Student: How does a nanobody grip a mostly helical site where greasy methionine, phenylalanine and isoleucine side chains lie among glutamines and charged groups? The target is a SixA phosphatase family protein from Campylobacter.

Target sequence: MKIVYFIRHAKAVHDGTPDFDRGLEQRGFNDARLMAEHLKEKNVKFDKIISSPSKRTMMTAQIFAQVLGHGKNIKEVKELYASSTGRIISVLNDVKDKHGCVAVVGHNEEITEVCELLSDETLGHIPTSGVCAIAFKVASWADVEIGSGKIIYFNSPKKVKNIKNTGNSRIP

Starting nanobody: EVQLQASGGGLVQAGGSLRLSCAASRSSSVINIMGWYRQAPGKQRELVASINIVGKTKYPDSVKGRFAISRDNAENTVYLQMNSLKPEDTAVYYCNTRTIRRRNFWGQGTQVTVSS

Computed backbone of the complex, before any changes:
Amino acid sequence: MKIVYFIRHAKAVHDGTPDFDRGLEQRGFNDARLMAEHLKEKNVKFDKIISSPSKRTMMTAQIFAQVLGHGKNIKEVKELYASSTGRIISVLNDVKDKHGCVAVVGHNEEITEVCELLSDETLGHIPTSGVCAIAFKVASWADVEIGSGKIIYFNSPKKVKNIKNTGNSRIP
Amino acid sequence: EVQLQASGGGLVQAGGSLRLSCAASRSSSVINIMGWYRQAPGKQRELVASINIVGKTKYPDSVKGRFAISRDNAENTVYLQMNSLKPEDTAVYYCNTRTIRRRNFWGQGTQVTVSS
């Protein structure tokens, strides 16, 4: 069993900063923490965190790493910036098989598209700080392909806030 | 590549308070840990307080309960509130940042002097 958590970066500033260097705004920090805490409550642990090298994706990845107690370095993969579904699938195919559960922090629309292709499901849109987990019944990451996955978790800051208001955190 | 601009030092009477601030320049780097160190004459530089990107803090026993570190992640700014100051808190205070790639950057230091 191989599991990937796709994470769309948190809300970034729009202050004239060059795109690669745009950091998170305060709401983005708060939402990323909320989502990471929700995964922590579900005992999610990553063997590896992979991220686009942009500031907003790396800041998002670091928030998840710190909340979940991930002590290893985040792996920057330049091909995830200005990417494509094919590049994202190639990155997954190159993950070492000793890693059973990984996170990929990236950008829309590529993150939404790859989740839909890998699972053969319609999501429409993954909001900022949104998290979609896909499980593959494969022995190797090299065997991950279009239609081979099942969505096991799909949440957003809005949905998690509603879950906490109703007292039920178990529903994906 | 990270430049640090600190302010807020000075002279204060024992029992008084000071607030230090340190702003990190914008860069492509992601800053994980921001903190304050101090060095008194003839002594080694020591940690005073640190805070990571999610707000987890560390303090040595010598300042715990008297000093409070906080961080504005959006502005890349760290603050140190120093209360109940003692003459032994007299030192040069340095702000420090450590990126997620383990690179350290230091401010030039600011003098804090606590008179009895």

Tutor: It has to cover nonpolar surface while giving partners to any polar groups it takes out of water. All structures and binding effects here are computed predictions, not measurements. Numbering runs sequentially along each chain, without an antibody scheme. Mutations are always in the binder, each candidate building on the best design so far, the parent sequence.

Student: The starting design has no reliably predicted placement, so no contacts to read. What does Ile53Phe in CDR2 do?

Tutor: It comes out behind in the prediction. The placement stays uncertain, leaving no structural explanation.

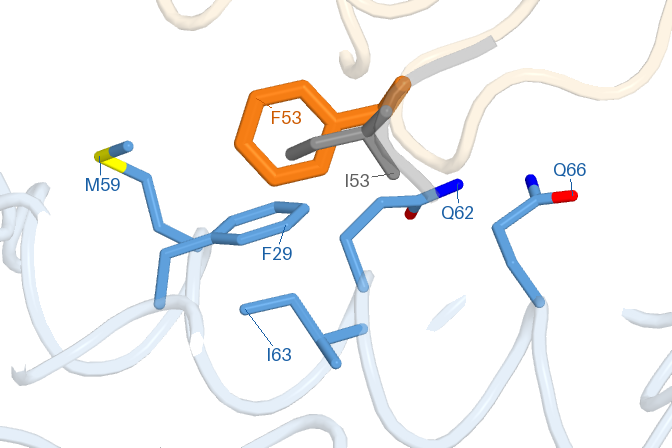
Ile53Phe near target Phe29, Met59 and Ile63, with the old side chain gray, the new one orange and target residues blue. In every panel, a dashed line is a polar contact in that particular model; a bond that most other predictions lack is treated as absent in the text.

Student: And Asn52Asp, next door?

Tutor: That is a better predicted binder and becomes the parent sequence. The nanobody now has a defined position, with Asp52 hydrogen-bonding to target Gln66. A carboxylate is a strong acceptor for a glutamine's amide hydrogens, which may anchor the loop.

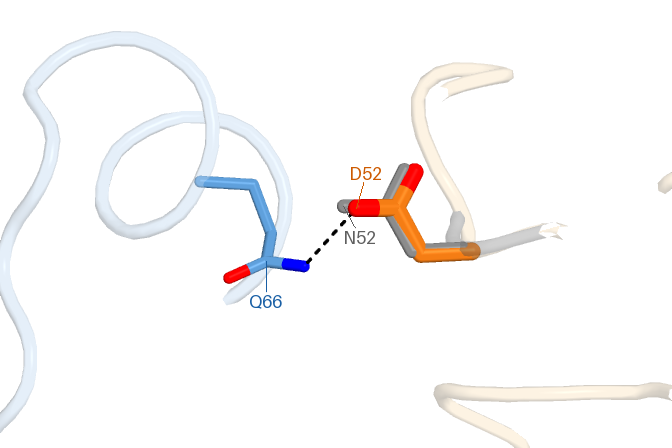
Asn52Asp beside target Gln66.

Student: Binder Ile53 rests against target Phe29, Gln62 and Ile63, while Arg102 in CDR3 hydrogen-bonds to target Asn73. What about Ile53Leu with Arg102Asp?

Tutor: The prediction is about level, so the parent sequence stays. Leu53 keeps the same partners, plausibly because it matches isoleucine's size and greasiness. Asp102 finds no lasting contact.

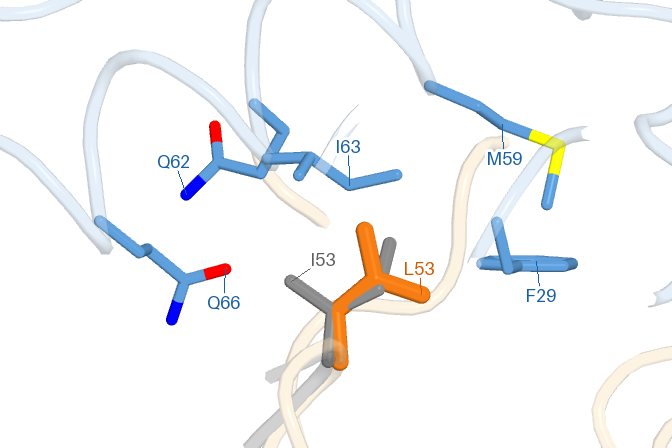
Ile53Leu among target Phe29, Gln62 and Ile63.

Student: In CDR1, Ser27 has a backbone hydrogen bond with target Lys55, which the binder's Ser29 grazes. How do Ser27Asn and Ser29Gly fare?

Tutor: The modelled interface holds about steady, and neither is kept. Asn27 loses the bond and Gly29 still grazes the lysine, so that bond seems dispensable here.

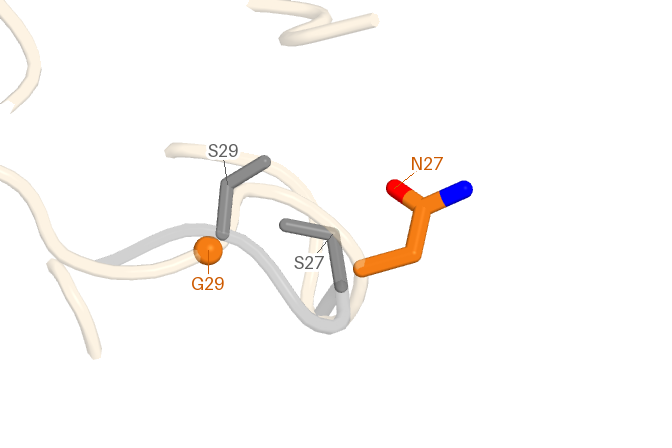
Ser27Asn and Ser29Gly, with no target residue near enough to draw.

Student: What of Asp52Asn, Ile53Leu and Ile100Leu? Besides the CDR2 contacts, that involves CDR3's Ile100, which lies against target Met58 and Gln62.

Tutor: This candidate comes out far behind in the prediction, with no dependable placement. Undoing the helpful Asp52 probably contributes, though the effects cannot be separated.

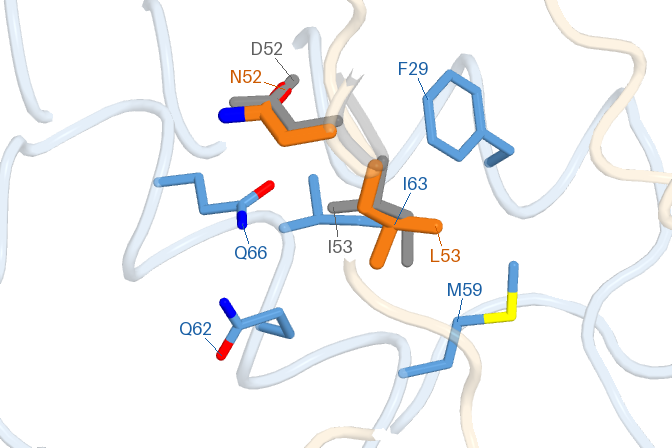
Ile53Leu and Asp52Asn near target Phe29, Ile63 and Gln66.

Student: Suppose Ser27Asn, at the bond to target Lys55, accompanies Ile53Thr, at the patch around target Phe29?

Tutor: The result is a far poorer predicted binder that cannot be positioned reliably. Threonine is smaller and more polar, so it may suit that greasy patch badly, but it is not the only mutation.

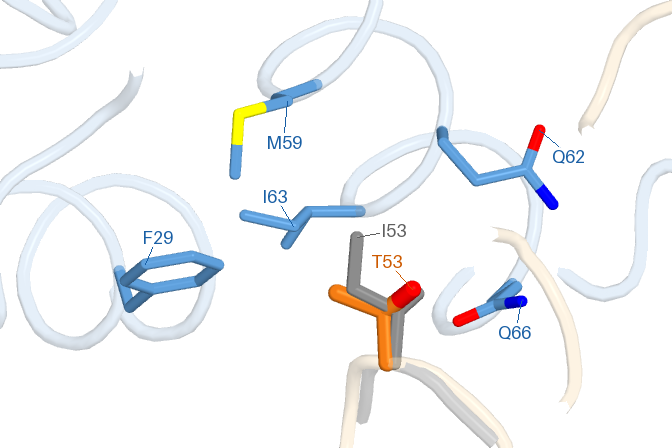
Ile53Thr facing target Phe29, Met59 and Ile63.

Student: CDR2's Val54 contacts target Ile63 and Gln66 and has a backbone hydrogen bond with target Arg33. Neighboring Gly55 touches nothing consistently. What happens with Val54Ala and Gly55Leu?

Tutor: The modelled interface improves greatly, and both enter the parent sequence. Ala54 only brushes the target, but Leu55 lies against target Arg33. Binder Ile53 gains target Met59, while binder Val30 leaves target Met58. Perhaps the smaller alanine lets the loop resettle while leucine covers the arginine's hydrocarbon stem.

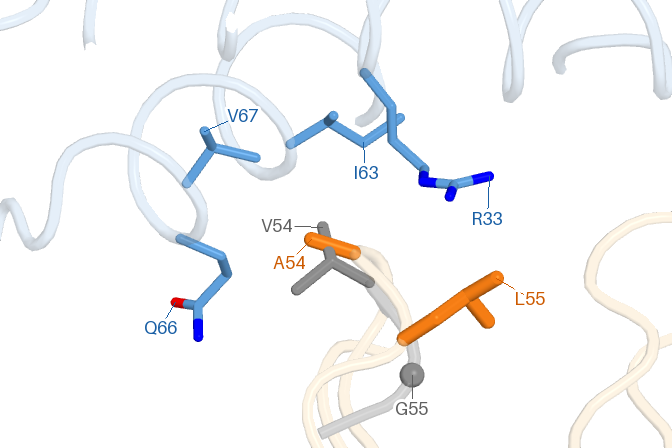
Val54Ala and Gly55Leu near target Arg33, Ile63, Gln66 and Val67.

Student: Binder Ser27 still bonds to target Lys55. What does Ser27Asn do alone?

Tutor: It comes out behind in the prediction. The backbone bond survives, so the contacts do not explain why.

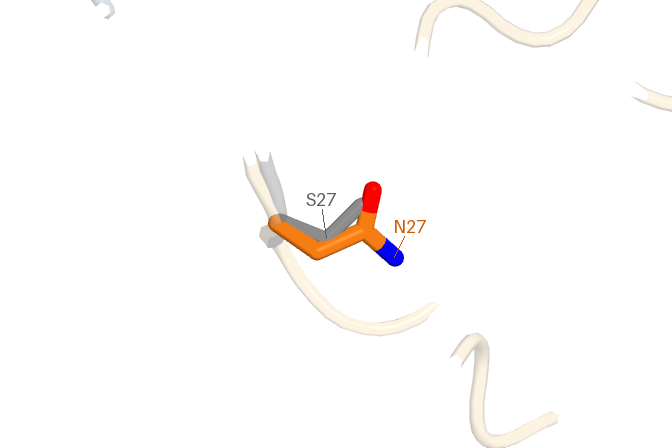
Ser27Asn, with no target residue within drawing range.

Student: How about Ser27Tyr there, plus Ile53Met, where isoleucine now meets target Phe29, Met59, Gln62 and Ile63?

Tutor: The modelled interface deteriorates sharply. Tyr27 has no stable partner, and Met53 loses target Phe29. New hydrogen bonds form to target Gln62 and Gln66, but binder Asp52 loses its bond and Leu55 its packing. The longer, flexible methionine may shift CDR2, although tyrosine could share the blame.

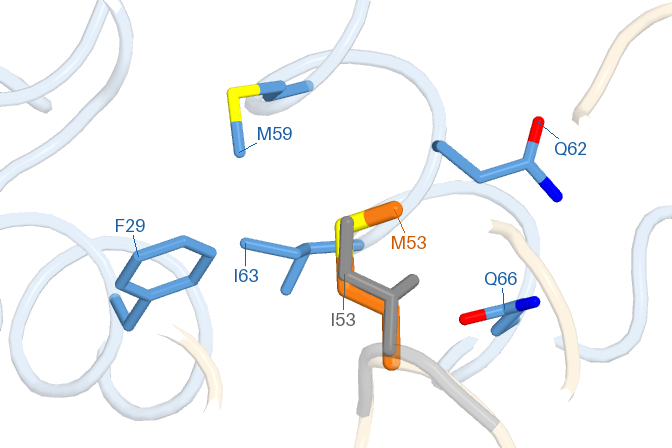
Ile53Met amid target Phe29, Met59, Gln62, Ile63 and Gln66.

Student: Binder Ser28 skims target Asp21 and Lys55, CDR1's Asn32 rests on target Gln62, and binder Asp52 bonds to target Gln66. What about Ser28Ala, Asn32Leu and Asp52Asn?

Tutor: They make a poorer predicted binder. Ala28 skims only the lysine, Leu32 sits against target Gln66, and Asn52 keeps the hydrogen bond, while binder Arg102 loses its own. Removing polarity and charge beside the glutamines is a possible cause.

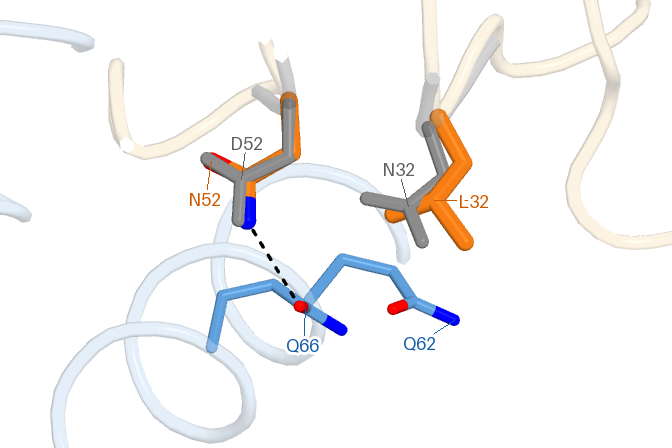
Asn32Leu and Asp52Asn beside target Gln62 and Gln66.

Student: And Ser29Thr with Leu55Ala, where the serine grazes target Lys55 and the leucine covers target Arg33?

Tutor: The pair comes out behind in the prediction. Thr29 still grazes the lysine, while Ala55 hardly reaches the arginine, so the shorter side chain may be responsible.

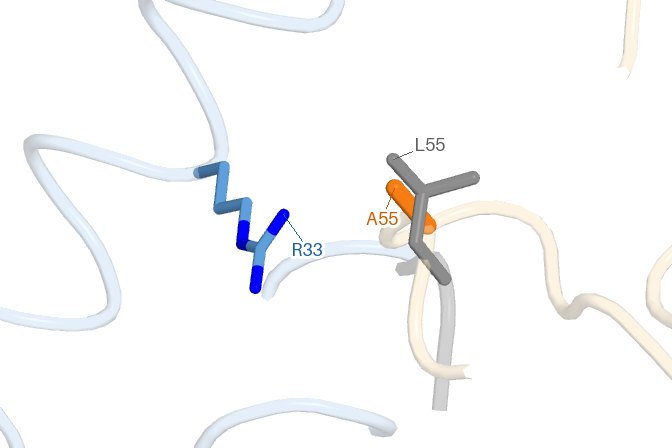
Leu55Ala next to target Arg33.

Student: Binder Ile100 contacts target Met58 and Gln62, and binder Arg102 bonds to target Asn73. What follows from Ile100Val and Arg102Gln?

Tutor: This candidate comes out ahead in the prediction and becomes the parent sequence. Both positions keep their partners, and binder Leu55 actually loosens from target Arg33. Glutamine can hydrogen-bond without a charge, but the contacts leave the gain unexplained.

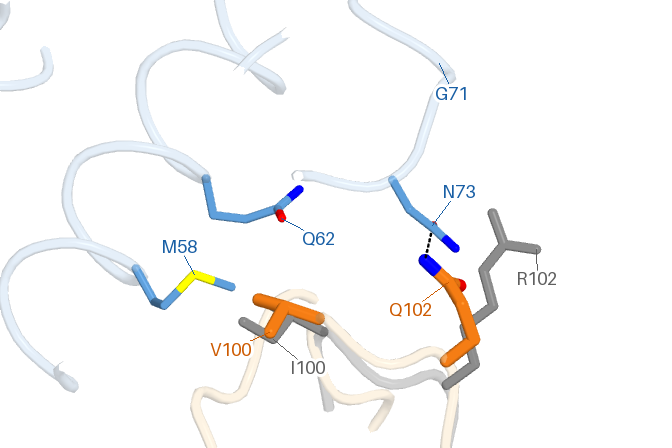
Ile100Val and Arg102Gln near target Met58, Gln62 and Asn73.

Student: Consider Asn32His, Leu55Ile and Arg101Val. Asn32 now touches target Gln62 and hydrogen-bonds to target Gln66, Leu55 brushes target Arg33, and CDR3's Arg101 forms a salt bridge with target Glu76.

Tutor: That is a far poorer predicted binder, without a trustworthy placement. Valine cannot pair with glutamate, and histidine may fit the glutamines badly, but no single cause is isolated.

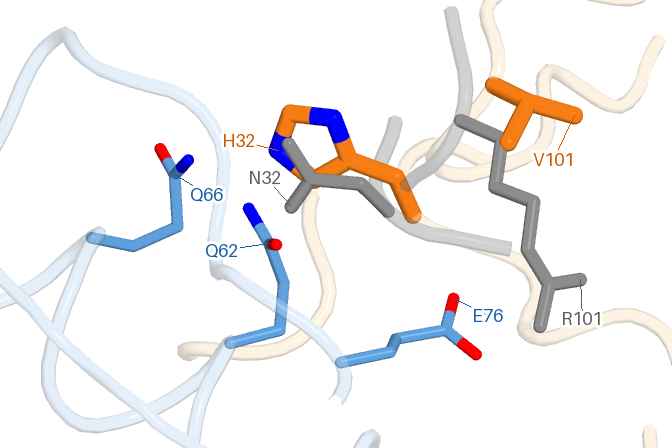
Asn32His and Arg101Val with target Gln62, Gln66 and Glu76.

Student: What about Ser28Gln, at the light contact with target Asp21 and Lys55, together with Ile53Val on the greasy patch?

Tutor: In the prediction it falls far behind, and its position becomes uncertain. Valine is one carbon short of isoleucine and may underfill the patch, though the glutamine could also matter.

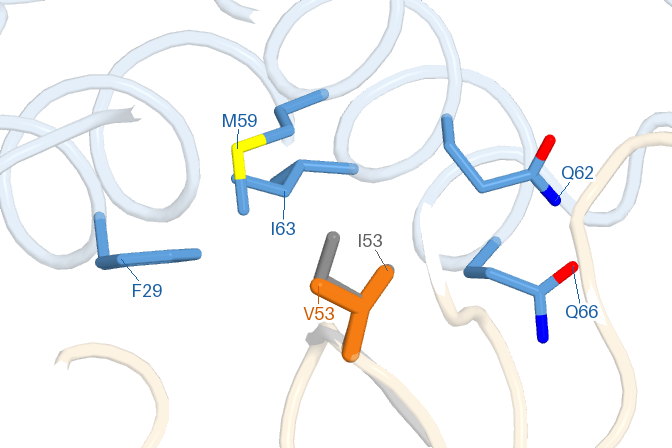
Ile53Val against target Phe29, Met59 and Ile63.

Student: And Ile53Trp on that patch, with Lys56Gln, where the CDR2 lysine just reaches target Gln66?

Tutor: The modelled interface deteriorates severely, leaving no reliable arrangement. Tryptophan is plausibly too bulky, although a positive charge is lost as well.

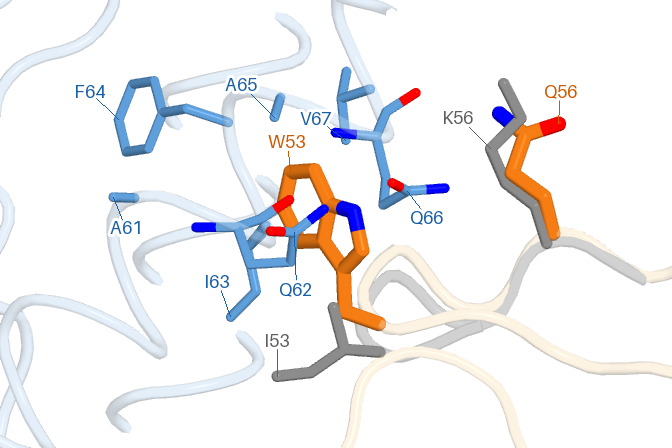
Ile53Trp and Lys56Gln laid onto the parent sequence's pose, near target Gln62, Ile63 and Gln66.

Student: In CDR3, Thr99 and Asn104 lack steady contacts, while Arg101 pairs with target Glu76. How do Thr99Asp, Arg101Tyr and Asn104Asp do?

Tutor: The modelled interface improves, and all three join the parent sequence. Tyr101 hydrogen-bonds to target Glu76 and lies against it, and binder Leu55 settles back onto target Arg33. The ring and hydroxyl may more than replace the salt bridge. Neither aspartate holds a contact, but they could act through charge or loop shape.

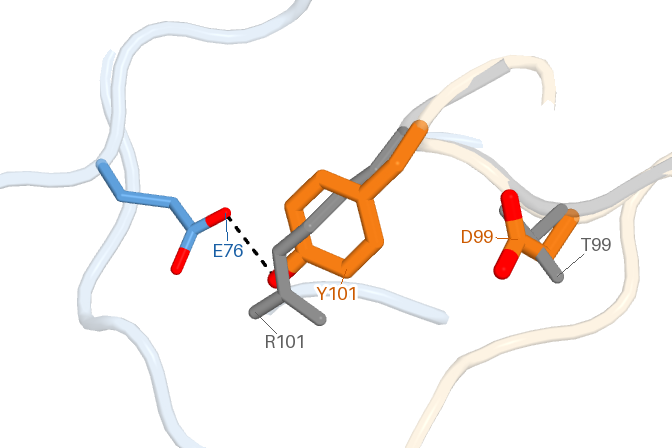
Arg101Tyr and Thr99Asp with target Glu76.

Student: What of Ser28Arg, Ser29Asn and Lys56Gly? The old residues only skim target Asp21, Lys55 and Gln66 between them.

Tutor: Predicted binding is essentially unchanged, so the parent sequence stands. Arg28 gains a salt bridge with target Asp21, Asn29 still skims target Lys55, binder Val30 meets that lysine, and Gly56 loses contact. A peripheral salt bridge may barely repay the cost of shedding water.

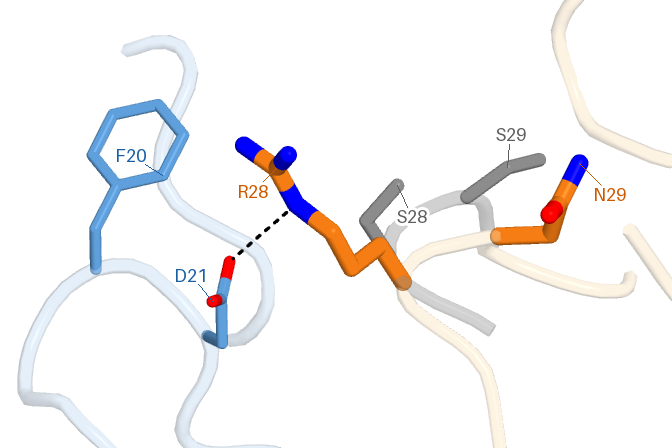
Ser28Arg and Ser29Asn near target Phe20 and Asp21.

Student: And Asn32Leu alone, where asparagine touches target Gln62 and Gln66 and hydrogen-bonds to the latter?

Tutor: It is a much poorer predicted binder. Leu32 touches both glutamines, but its side chain cannot hydrogen-bond, and the bonds from binder Asp52 and Gln102 vanish too. This suggests that the amide supports a wider polar network.

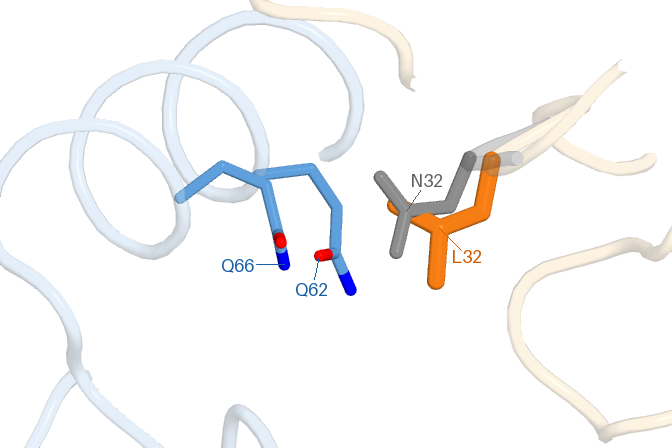
Asn32Leu beside target Gln62 and Gln66.

Student: Which design is best overall?

Tutor: The one carrying Asn52Asp, Val54Ala, Gly55Leu, Thr99Asp, Ile100Val, Arg101Tyr, Arg102Gln and Asn104Asp. It is a far better predicted binder than the start, with a confidently modelled interface.

Its sequence: EVQLQASGGGLVQAGGSLRLSCAASRSSSVINIMGWYRQAPGKQRELVASIDIALKTKYPDSVKGRFAISRDNAENTVYLQMNSLKPEDTAVYYCNTRDVYQRDFWGQGTQVTVSS

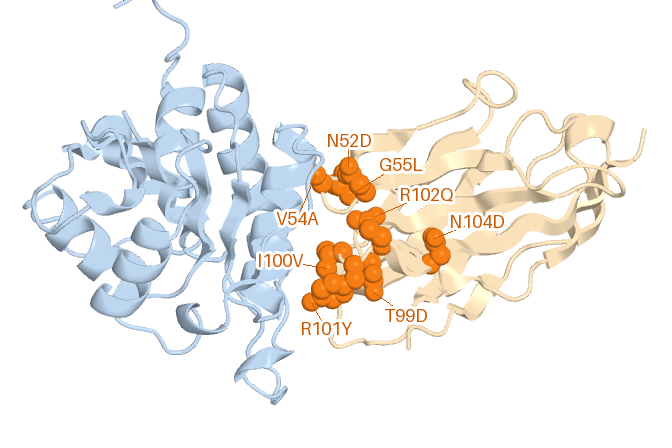
The final complex, with the target pale blue, the binder pale orange and side chains that differ from the start as orange spheres.

Student: So what does this target want from a binder?

Tutor: The predictions favor a medium-sized aliphatic residue at binder position 53, against target Phe29, Met59, Gln62 and Ile63. Isoleucine serves, and leucine appears tolerated in one pairing. Beside it they favor the binder's Asn32 and Asp52, both hydrogen-bonding to target Gln66, and a small Ala54 paired with Leu55, which reaches target Arg33.

In CDR3, the favored residues are Val100 against target Gln62, Tyr101 at target Glu76 and Gln102 bonding to target Asn73, though each arrives with other mutations. Elsewhere, binder Ser27 bonds to target Lys55, binder Val30 covers target Met58 and Met59, and the nanobody's own framework Asn73 rests on target Phe29.

The predictions argue against leucine at binder position 32 and, mostly from combined mutations, against aromatic, smaller, polar or long flexible residues at 53. They favor keeping that snug nonpolar contact and its neighboring hydrogen bonds intact over adding contacts at the edge.